# Mutating a helical minibinder against a DUF424 family protein

The target was a DUF424 family protein from the DPANN group of archaea, and the sequence used may represent just one domain of it. The site was a mostly strand-built surface, with hydrophobic residues alongside polar ones and a short helix and loops at its edges. A 64-residue minibinder lay against it using its second and third helices.

Target sequence: MLIVKEHIFEQTKTILAIVDEELLGKKIVEGNKILDLKSQFYKGKKMNELAILDKIRFSAQINAVGKKTISLLRKNKFIETTKTIGSVPYAQIILIRD

Starting binder: MLERIINEYQAKLKSVKNVRALKKVLKEFVKELEDKGFSQEIVSLGAYELYIFFKKLQKERLKQ

Backbone model:
């Protein structure tokens, strides 16, 4: 399952933090790269794929972590490239539209 | 250091006129913070702060 935290600010667009459930609570460091999944930034709710895709319509950015999360986003053509920290794939996705 | 980097990118945004150029600047910002060892949480929040700054600039331009 995927865990989604929607970060809502004054603006109409949000940041979505999406992480594979099994990765939540881990801290992954490789060289200068830091992925701290213990942070409240990632502490969201279980969400199915259709609900996640609906939430993306209101997001300016996606902070995506994990193989399942990346697979969903790539299947829906939100990702061109991914990076890794250790064996964990991640992406910062800028969705801002006119 | 983070505040200085944000200020530098805010200055870059003053010459940005469209969303495509905004996305390029934000991608550069993301890469610079990652290279300097900032956590992915901080990268997201910094990029969002730059986005909000740009939206304010757009509002000012539309009033002219």
């Amino acid at each position: 399952m995927l865990i989604v935290k929607e970060h809502i600010f004054e603006q109409t667009k949000t940041i979505l933090a999406i992480v594979d459930e099994e990765l939540l609570g881990k801290k992954i460091v490789e060289g200068n790269k830091i992925l701290d999944l213990k942070s409240q930034f990632y502490k969201g709710k279980k969400m199915n794929e259709l609900a996640i895709l609906d939430k993306i319509r209101f997001s300016a950015q996606i902070n995506a972590v994990g193989k399942k999360t990346i697979s969903l986003l790539r299947k829906n053509k939100f990702i061109e490239t991914t990076k890794t920290i250790g064996s964990v794939p991640y992406a910062q996705i800028i969705l801002i539209r006119d | 250091m983070l505040e200085r980097i944000i200020n530098e990118y805010q200055a870059k945004l003053k010459s940005v006129k469209n969303v495509r150029a905004l996305k390029k600047v934000l991608k550069e910002f993301v890469k610079e913070l990652e290279d300097k060892g900032f956590s992915q949480e901080i990268v997201s929040l910094g990029a969002y702060e730059l986005y909000i700054f740009f939206k304010k600039l757009q509002k000012e331009r539309l009033k002219q």

All structures and binding outcomes here came from computation, and none was measured.

In the starting model, the binder's second helix ran along target Q92, I94 and I96, while its third crossed target L35, F41, Q61, N63 and I15. Each variant was built on and compared with the best design so far, called the template. Mutations always refer to the binder.

## G37E/K63A

Given G37E/K63A, predicted binding rose. In the loop between the two helices, binder G37 had brushed target N32 and I34, and the glutamate made similarly faint contact with N32 and K33. Binder position 63 had no consistent contact as lysine or alanine.

Elsewhere, binder S44 settled against target I15, while binder E34 moved against target K83 and lost its hydrogen bond to Y90. These shifts did not clearly explain the gain, and neither mutation could be credited alone. The pair became the template.

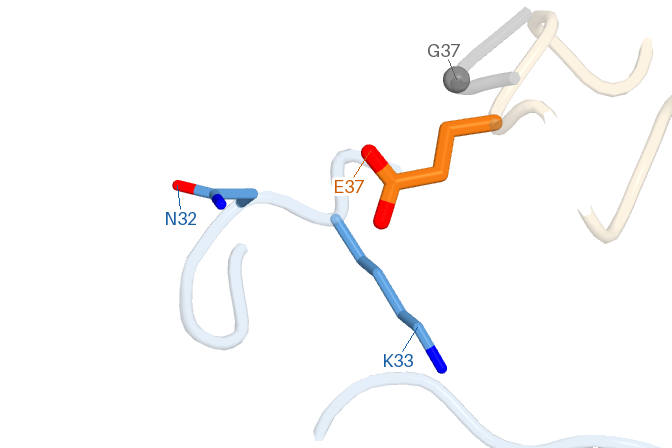
G37E near target N32 and K33, with the old side chain in gray, the new one in orange and target residues in blue. The close-ups each come from a single predicted structure, whose polar contacts are dashed; the description keeps to bonds found in a majority of the models.

## V30K

With V30K, modelled binding suffered badly. The valine had rested against target Q92, whereas the lysine only grazed Q92 and I94. Binder K27 also lost a salt bridge to target E80, and binder V19 lost touch with target R97 and D98. A long, charged side chain was presumably a poor substitute for a compact hydrophobic one lying against the strand. The valine stayed.

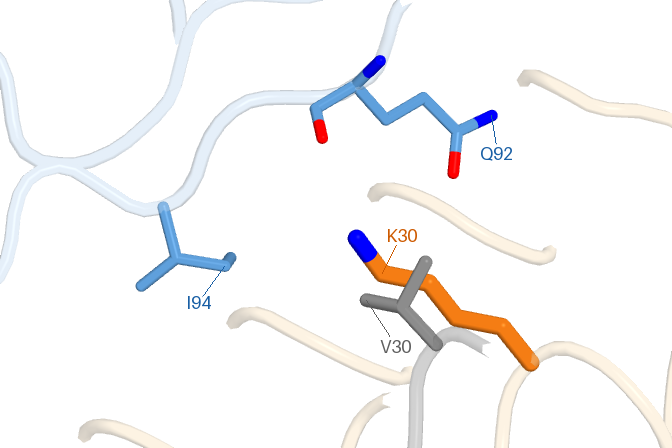
V30K beside target Q92 and I94.

## L26E

L26E was predicted to make a much worse binder. Both leucine and glutamate contacted target I94, so the partner was the same and the chemistry different. Holding a carboxylate against an isoleucine strips away water without offering a polar partner, which may explain the penalty. Binder V30 also lost its contact with target Q92. The mutation was dropped.

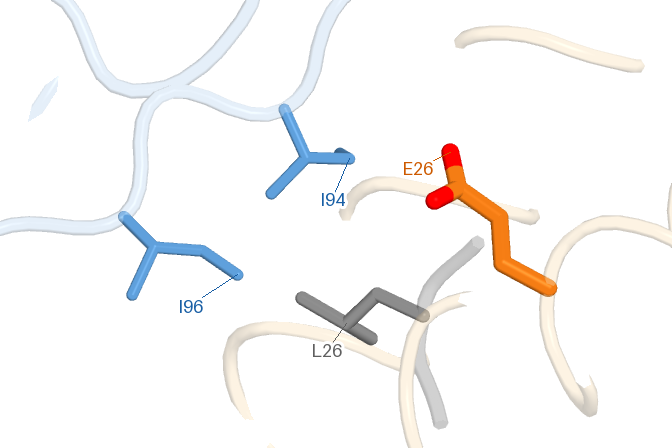
L26E beside target I94 and I96.

## D35E/Q40Y

Introducing D35E/Q40Y brought a steep decline in predicted binding. Binder D35 had formed a salt bridge with target K83, but the glutamate found no lasting partner.

Binder Q40, at the start of the third helix, had lain against target L35 and Y90, with backbone hydrogen bonds to N63 and Q92 and a side-chain hydrogen bond to Q92. Tyrosine preserved all of this except the side-chain bond, and binder S44 came away from target F41. Either lost polar interaction could have mattered, and the template was kept.

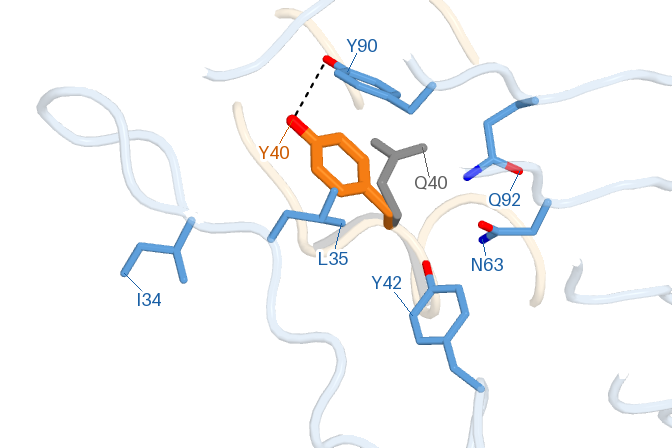
Q40Y among target L35, N63, Y90 and Q92.

## E34Q

Given E34Q, computed binding rose. The binder's glutamate had both rested against target K83 and formed a salt bridge with it. Glutamine kept the contact without the charge pairing.

An exposed salt bridge often earns little once the cost of shedding water is paid, so a neutral side chain of the same shape may have fitted more cheaply. That was only an inference, since no new contact accounted for the gain. E34Q was carried forward.

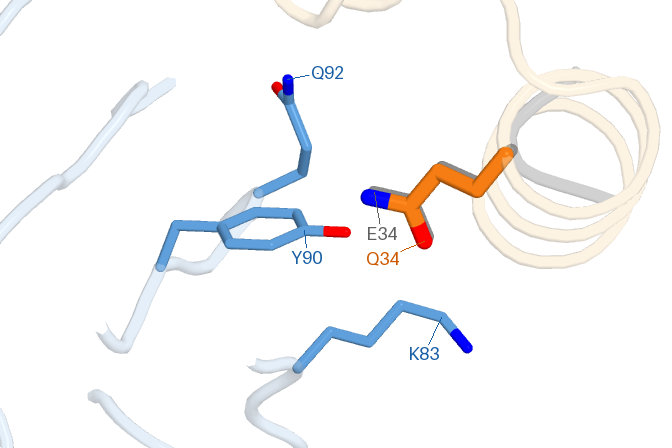
E34Q near target K83, Y90 and Q92.

## L26M

With L26M, modelled binding was essentially unaffected. Methionine maintained the leucine's contact with target I94 and also reached I96. Set beside L26E, this suggested that the position needed hydrophobic character more than an exact shape. The extra reach brought no evident benefit, so leucine remained.

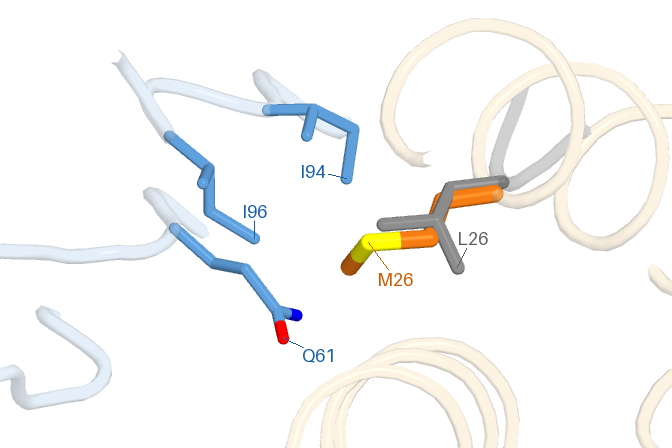
L26M beside target Q61, I94 and I96.

## E37G/S44P

E37G/S44P came out as a worse binder in the prediction. Restoring glycine at binder position 37 left only a faint contact with target N32.

Binder S44 had sat against target I15 and F41, with side-chain hydrogen bonds to N63 and Q92 and a backbone bond to Q61. Proline retained the nonpolar contacts and the backbone bond, but had no hydroxyl to offer N63 or Q92. Binder Q40 lost its bonds to target Q92 as well. Disruption of this polar network was a plausible cause, along with proline's strain on a helix, although the glycine may have contributed. Neither mutation was kept.

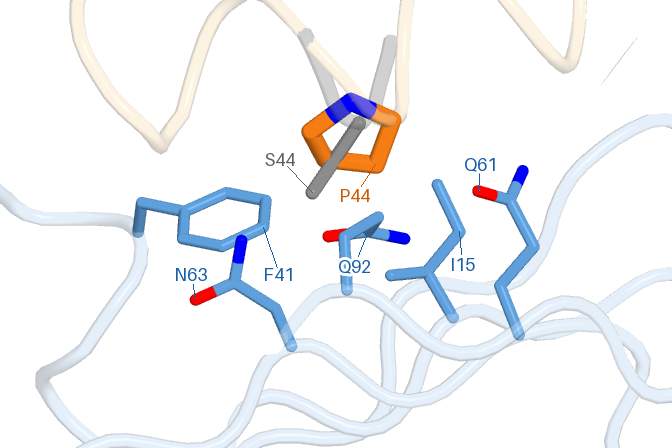
S44P among target I15, F41, Q61, N63 and Q92.

## D35E/I52T

Introducing D35E/I52T produced no real shift in predicted binding. On this template, binder D35 only skimmed target K83, and the glutamate made no stable contact. Binder position 52 had no regular partner as isoleucine or threonine. The template stood. Tolerance of D35E here hinted that Q40Y had been the costly part of the earlier pair, though the template had changed in between.

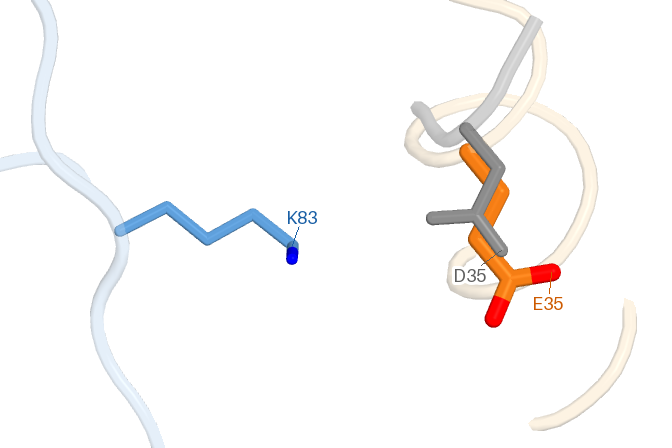
D35E near target K83.

## V19I/K31G

Given V19I/K31G, computed binding stayed level. Isoleucine at binder position 19 touched target I96 and D98 just as valine had, so this edge of the site appeared to have room for an extra carbon. Binder position 31 made no persistent contact before or after. Neither mutation was adopted.

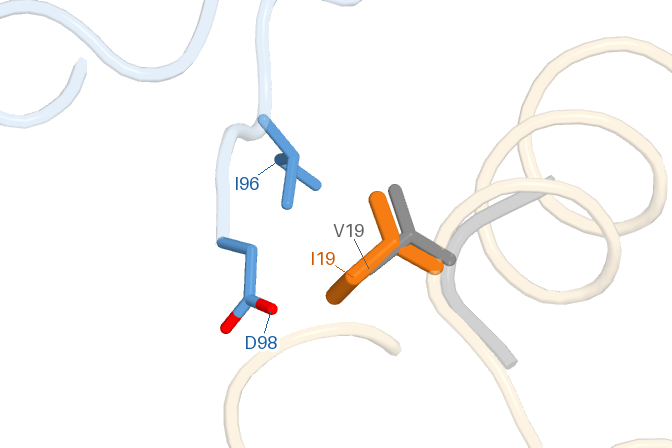
V19I beside target I96 and D98.

## E37Q

With E37Q, predicted binding was about the same. Glutamine brushed target N32 and K33 as lightly as glutamate had. Since removing the charge made little difference, attraction to K33 was an unlikely explanation for the earlier gain from G37E/K63A. E37 stayed in the template.

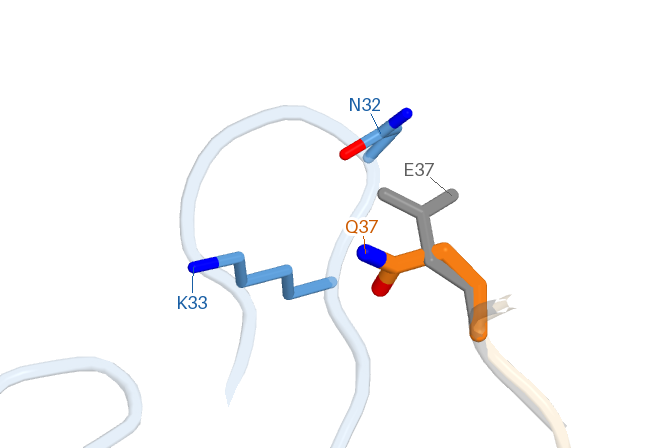
E37Q near target N32 and K33.

## V43L/L45I

V43L/L45I was modelled as a far worse binder. Binder V43 had pressed against target Q92, but the larger leucine hardly reached it. At binder position 45, isoleucine contacted target F9 in place of F41. Binder Q40 also lost its hydrogen bonds to target Q92.

Both swaps looked conservative, but they changed the side-chain branching on either side of binder S44 and may have altered how the helix seated. Their effects could not be separated, and both were discarded.

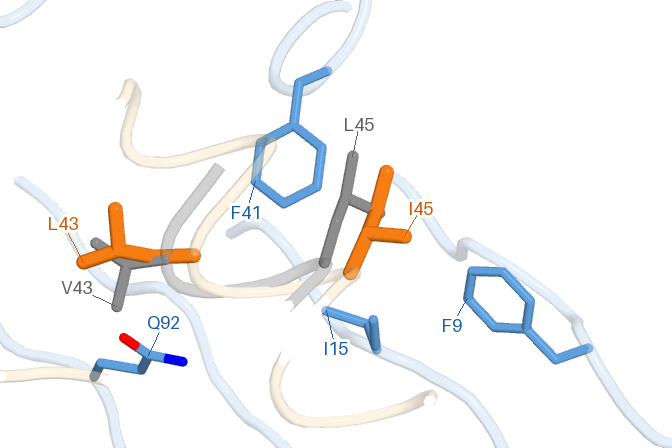
V43L and L45I with target F9, I15, F41 and Q92.

## E37T/Q40K

Introducing E37T/Q40K led to a large decline in computed binding. Threonine at binder position 37 made firmer contact with target N32. Lysine at binder position 40 kept the backbone bonds to target N63 and Q92 and still lay against Y90, but lost the L35 contact and the side-chain hydrogen bond to Q92. Binder S44 again separated from target F41.

New hydrogen bonds from binder Q34 to target Q92 and from binder S44 to target Q61 evidently did not compensate. The resemblance to the Q40Y variant pointed toward position 40 without isolating it. The template was unchanged.

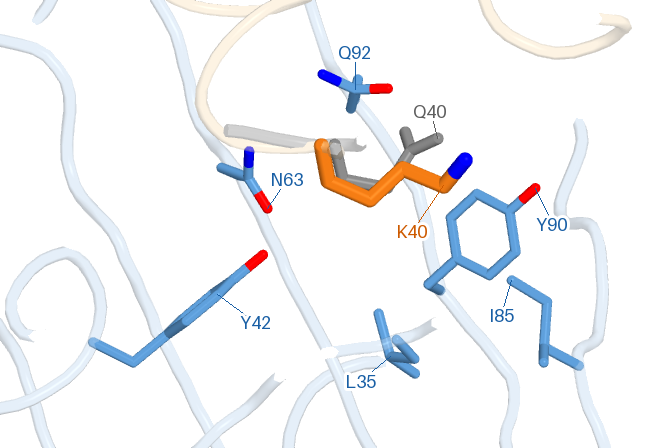
Q40K among target L35, N63, Y90 and Q92.

## K27Y/Y48A

Given K27Y/Y48A, predicted binding rose. Binder K27 had touched target I94 and formed a salt bridge with E80. Tyrosine gave up the bridge, kept the I94 contact and hydrogen-bonded to that residue's backbone.

Binder Y48 had lain against target F9 and I15, with a backbone hydrogen bond to Q61. Alanine lost that bond but contacted F9, T14 and I15. Farther along the helix, binder K55 gained a hydrogen bond to target T12, and binder K56 a salt bridge with target E10. Removing the bulky ring may have let this end of the helix settle closer, though Y27's new bond could equally have helped. The pair became the template.

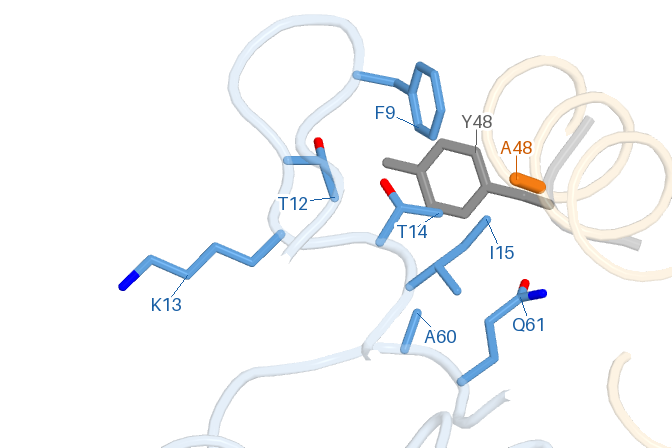
Y48A among target F9, T12, T14, I15 and Q61.

## S39T/Q40R

With S39T/Q40R, modelled binding suffered. Threonine at binder position 39 reached target I34, where serine had made no stable contact. Arginine at binder position 40 still lay against target L35 and Y90 and kept the backbone bond to N63, but lost its hydrogen bonds to Q92. Binder S44 pulled away from target I15 and F41, and binder A48 from target F9.

The pair was not kept. Tyrosine, lysine and arginine at position 40 had each come with a second mutation, but their shared loss of the side-chain bond to target Q92 suggested that glutamine's size and amide suited this spot.

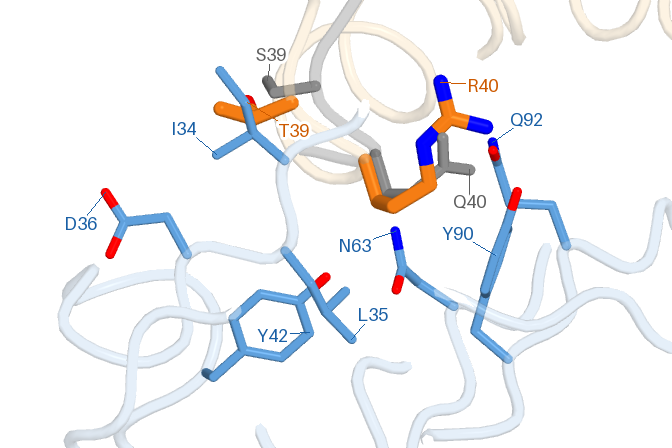
Q40R and S39T with target I34, L35, N63, Y90 and Q92.

## V19Y/L45R

V19Y/L45R was a roughly neutral change in the prediction. Tyrosine at binder position 19 held on to target I96 but let go of R97 and D98. Arginine at binder position 45 kept the contact with target F41 and lost F9, perhaps laying its aliphatic stem on the ring with its charge toward solvent. Binder Y27 picked up target I93, and binder I52 reached target T14, which may have offset the losses. The template stayed as it was.

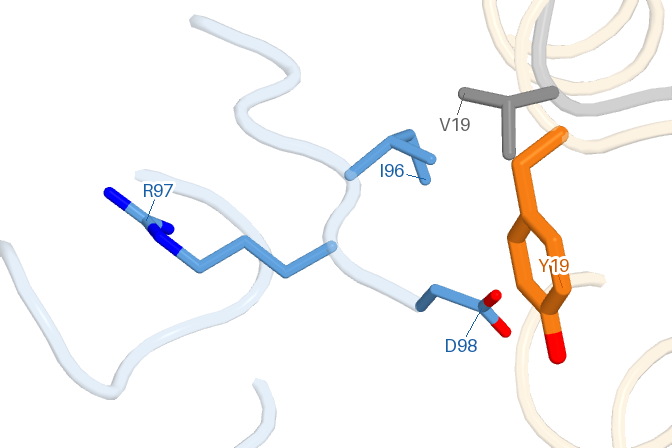
V19Y near target I96, R97 and D98.

## V19I/S44N

Introducing V19I/S44N caused a sharp decline in predicted binding. The model could not place the binder reliably, so there were no new contacts to interpret. V19I had been tolerated in an earlier pair, which cast suspicion on S44N. Binder S44 had been enclosed by target I15, F41, Q61, N63 and Q92, and asparagine, although polar, may have been too large for that space. The variant was set aside.

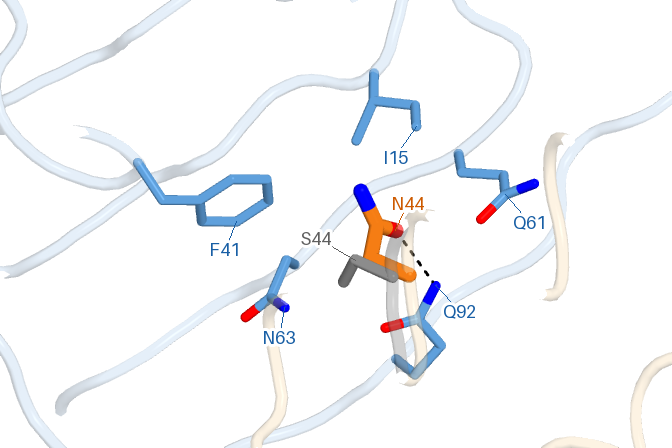
S44N with target I15, F41, Q61, N63 and Q92.

## Y51H/K55R

Given Y51H/K55R, computed binding held level. Histidine at binder position 51 kept tyrosine's contact with target I96 and traded A60 for K13. Arginine at binder position 55 preserved the hydrogen bond to target T12 and also lay against K13, bringing like charges close together. Binder K56 lost its salt bridge with target E10. This end of the interface seemed able to rearrange at little net cost, and neither mutation was adopted.

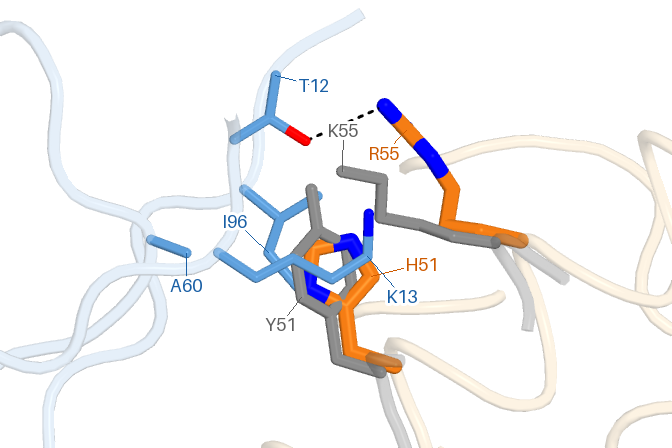
Y51H and K55R with target T12, K13, A60 and I96.

## The final design

The best design overall was the K27Y/Y48A variant, which carried K27Y/E34Q/G37E/Y48A/K63A relative to the start. It was predicted to bind far better than the starting binder, with a confidently modelled interface.

Final binder: MLERIINEYQAKLKSVKNVRALKKVLYEFVKELQDKEFSQEIVSLGAAELYIFFKKLQKERLAQ

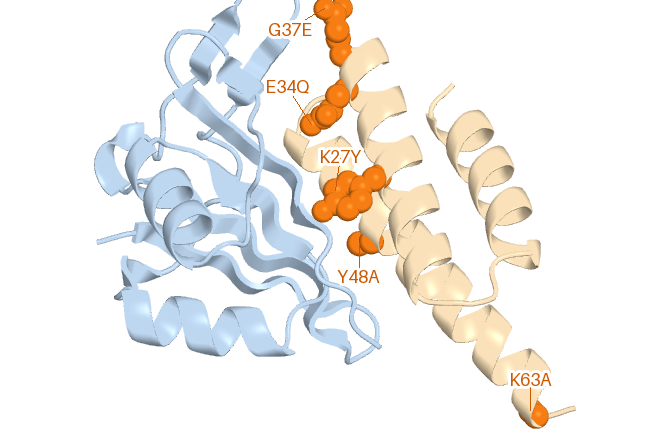
The whole final complex, with the target in pale blue, the binder in pale orange and side chains that differ from the start as orange spheres.

## What this target wants from a binder

The predictions favored a snug polar center, with binder Q40 and S44 hydrogen-bonding to target Q61, N63 and Q92 while resting against L35, Y90, I15 and F41. Every variant that replaced either residue fared worse, although always with another mutation present. Larger side chains at these positions, proline at 44 and the flanking V43L/L45I pair were the changes to avoid.

Along target Q92, I94 and I96, the predictions favored hydrophobic binder residues: leucine or methionine at 26 and valine at 30. Glutamate at 26 and lysine at 30 were each heavily penalized. Neutral glutamine at binder position 34 was preferred to glutamate beside target K83. Tyrosine at 27, bonding to the target I94 backbone, was favored together with alanine at 48, against target F9, T14 and I15.

Binder positions 19, 31, 35, 37, 51, 52 and 55 looked more forgiving, and 45 accepted arginine in a variant that retained its contact with target F41. Overall, the predictions favored preserving the central hydrogen bonds and the hydrophobic fit around them over holding on to peripheral salt bridges.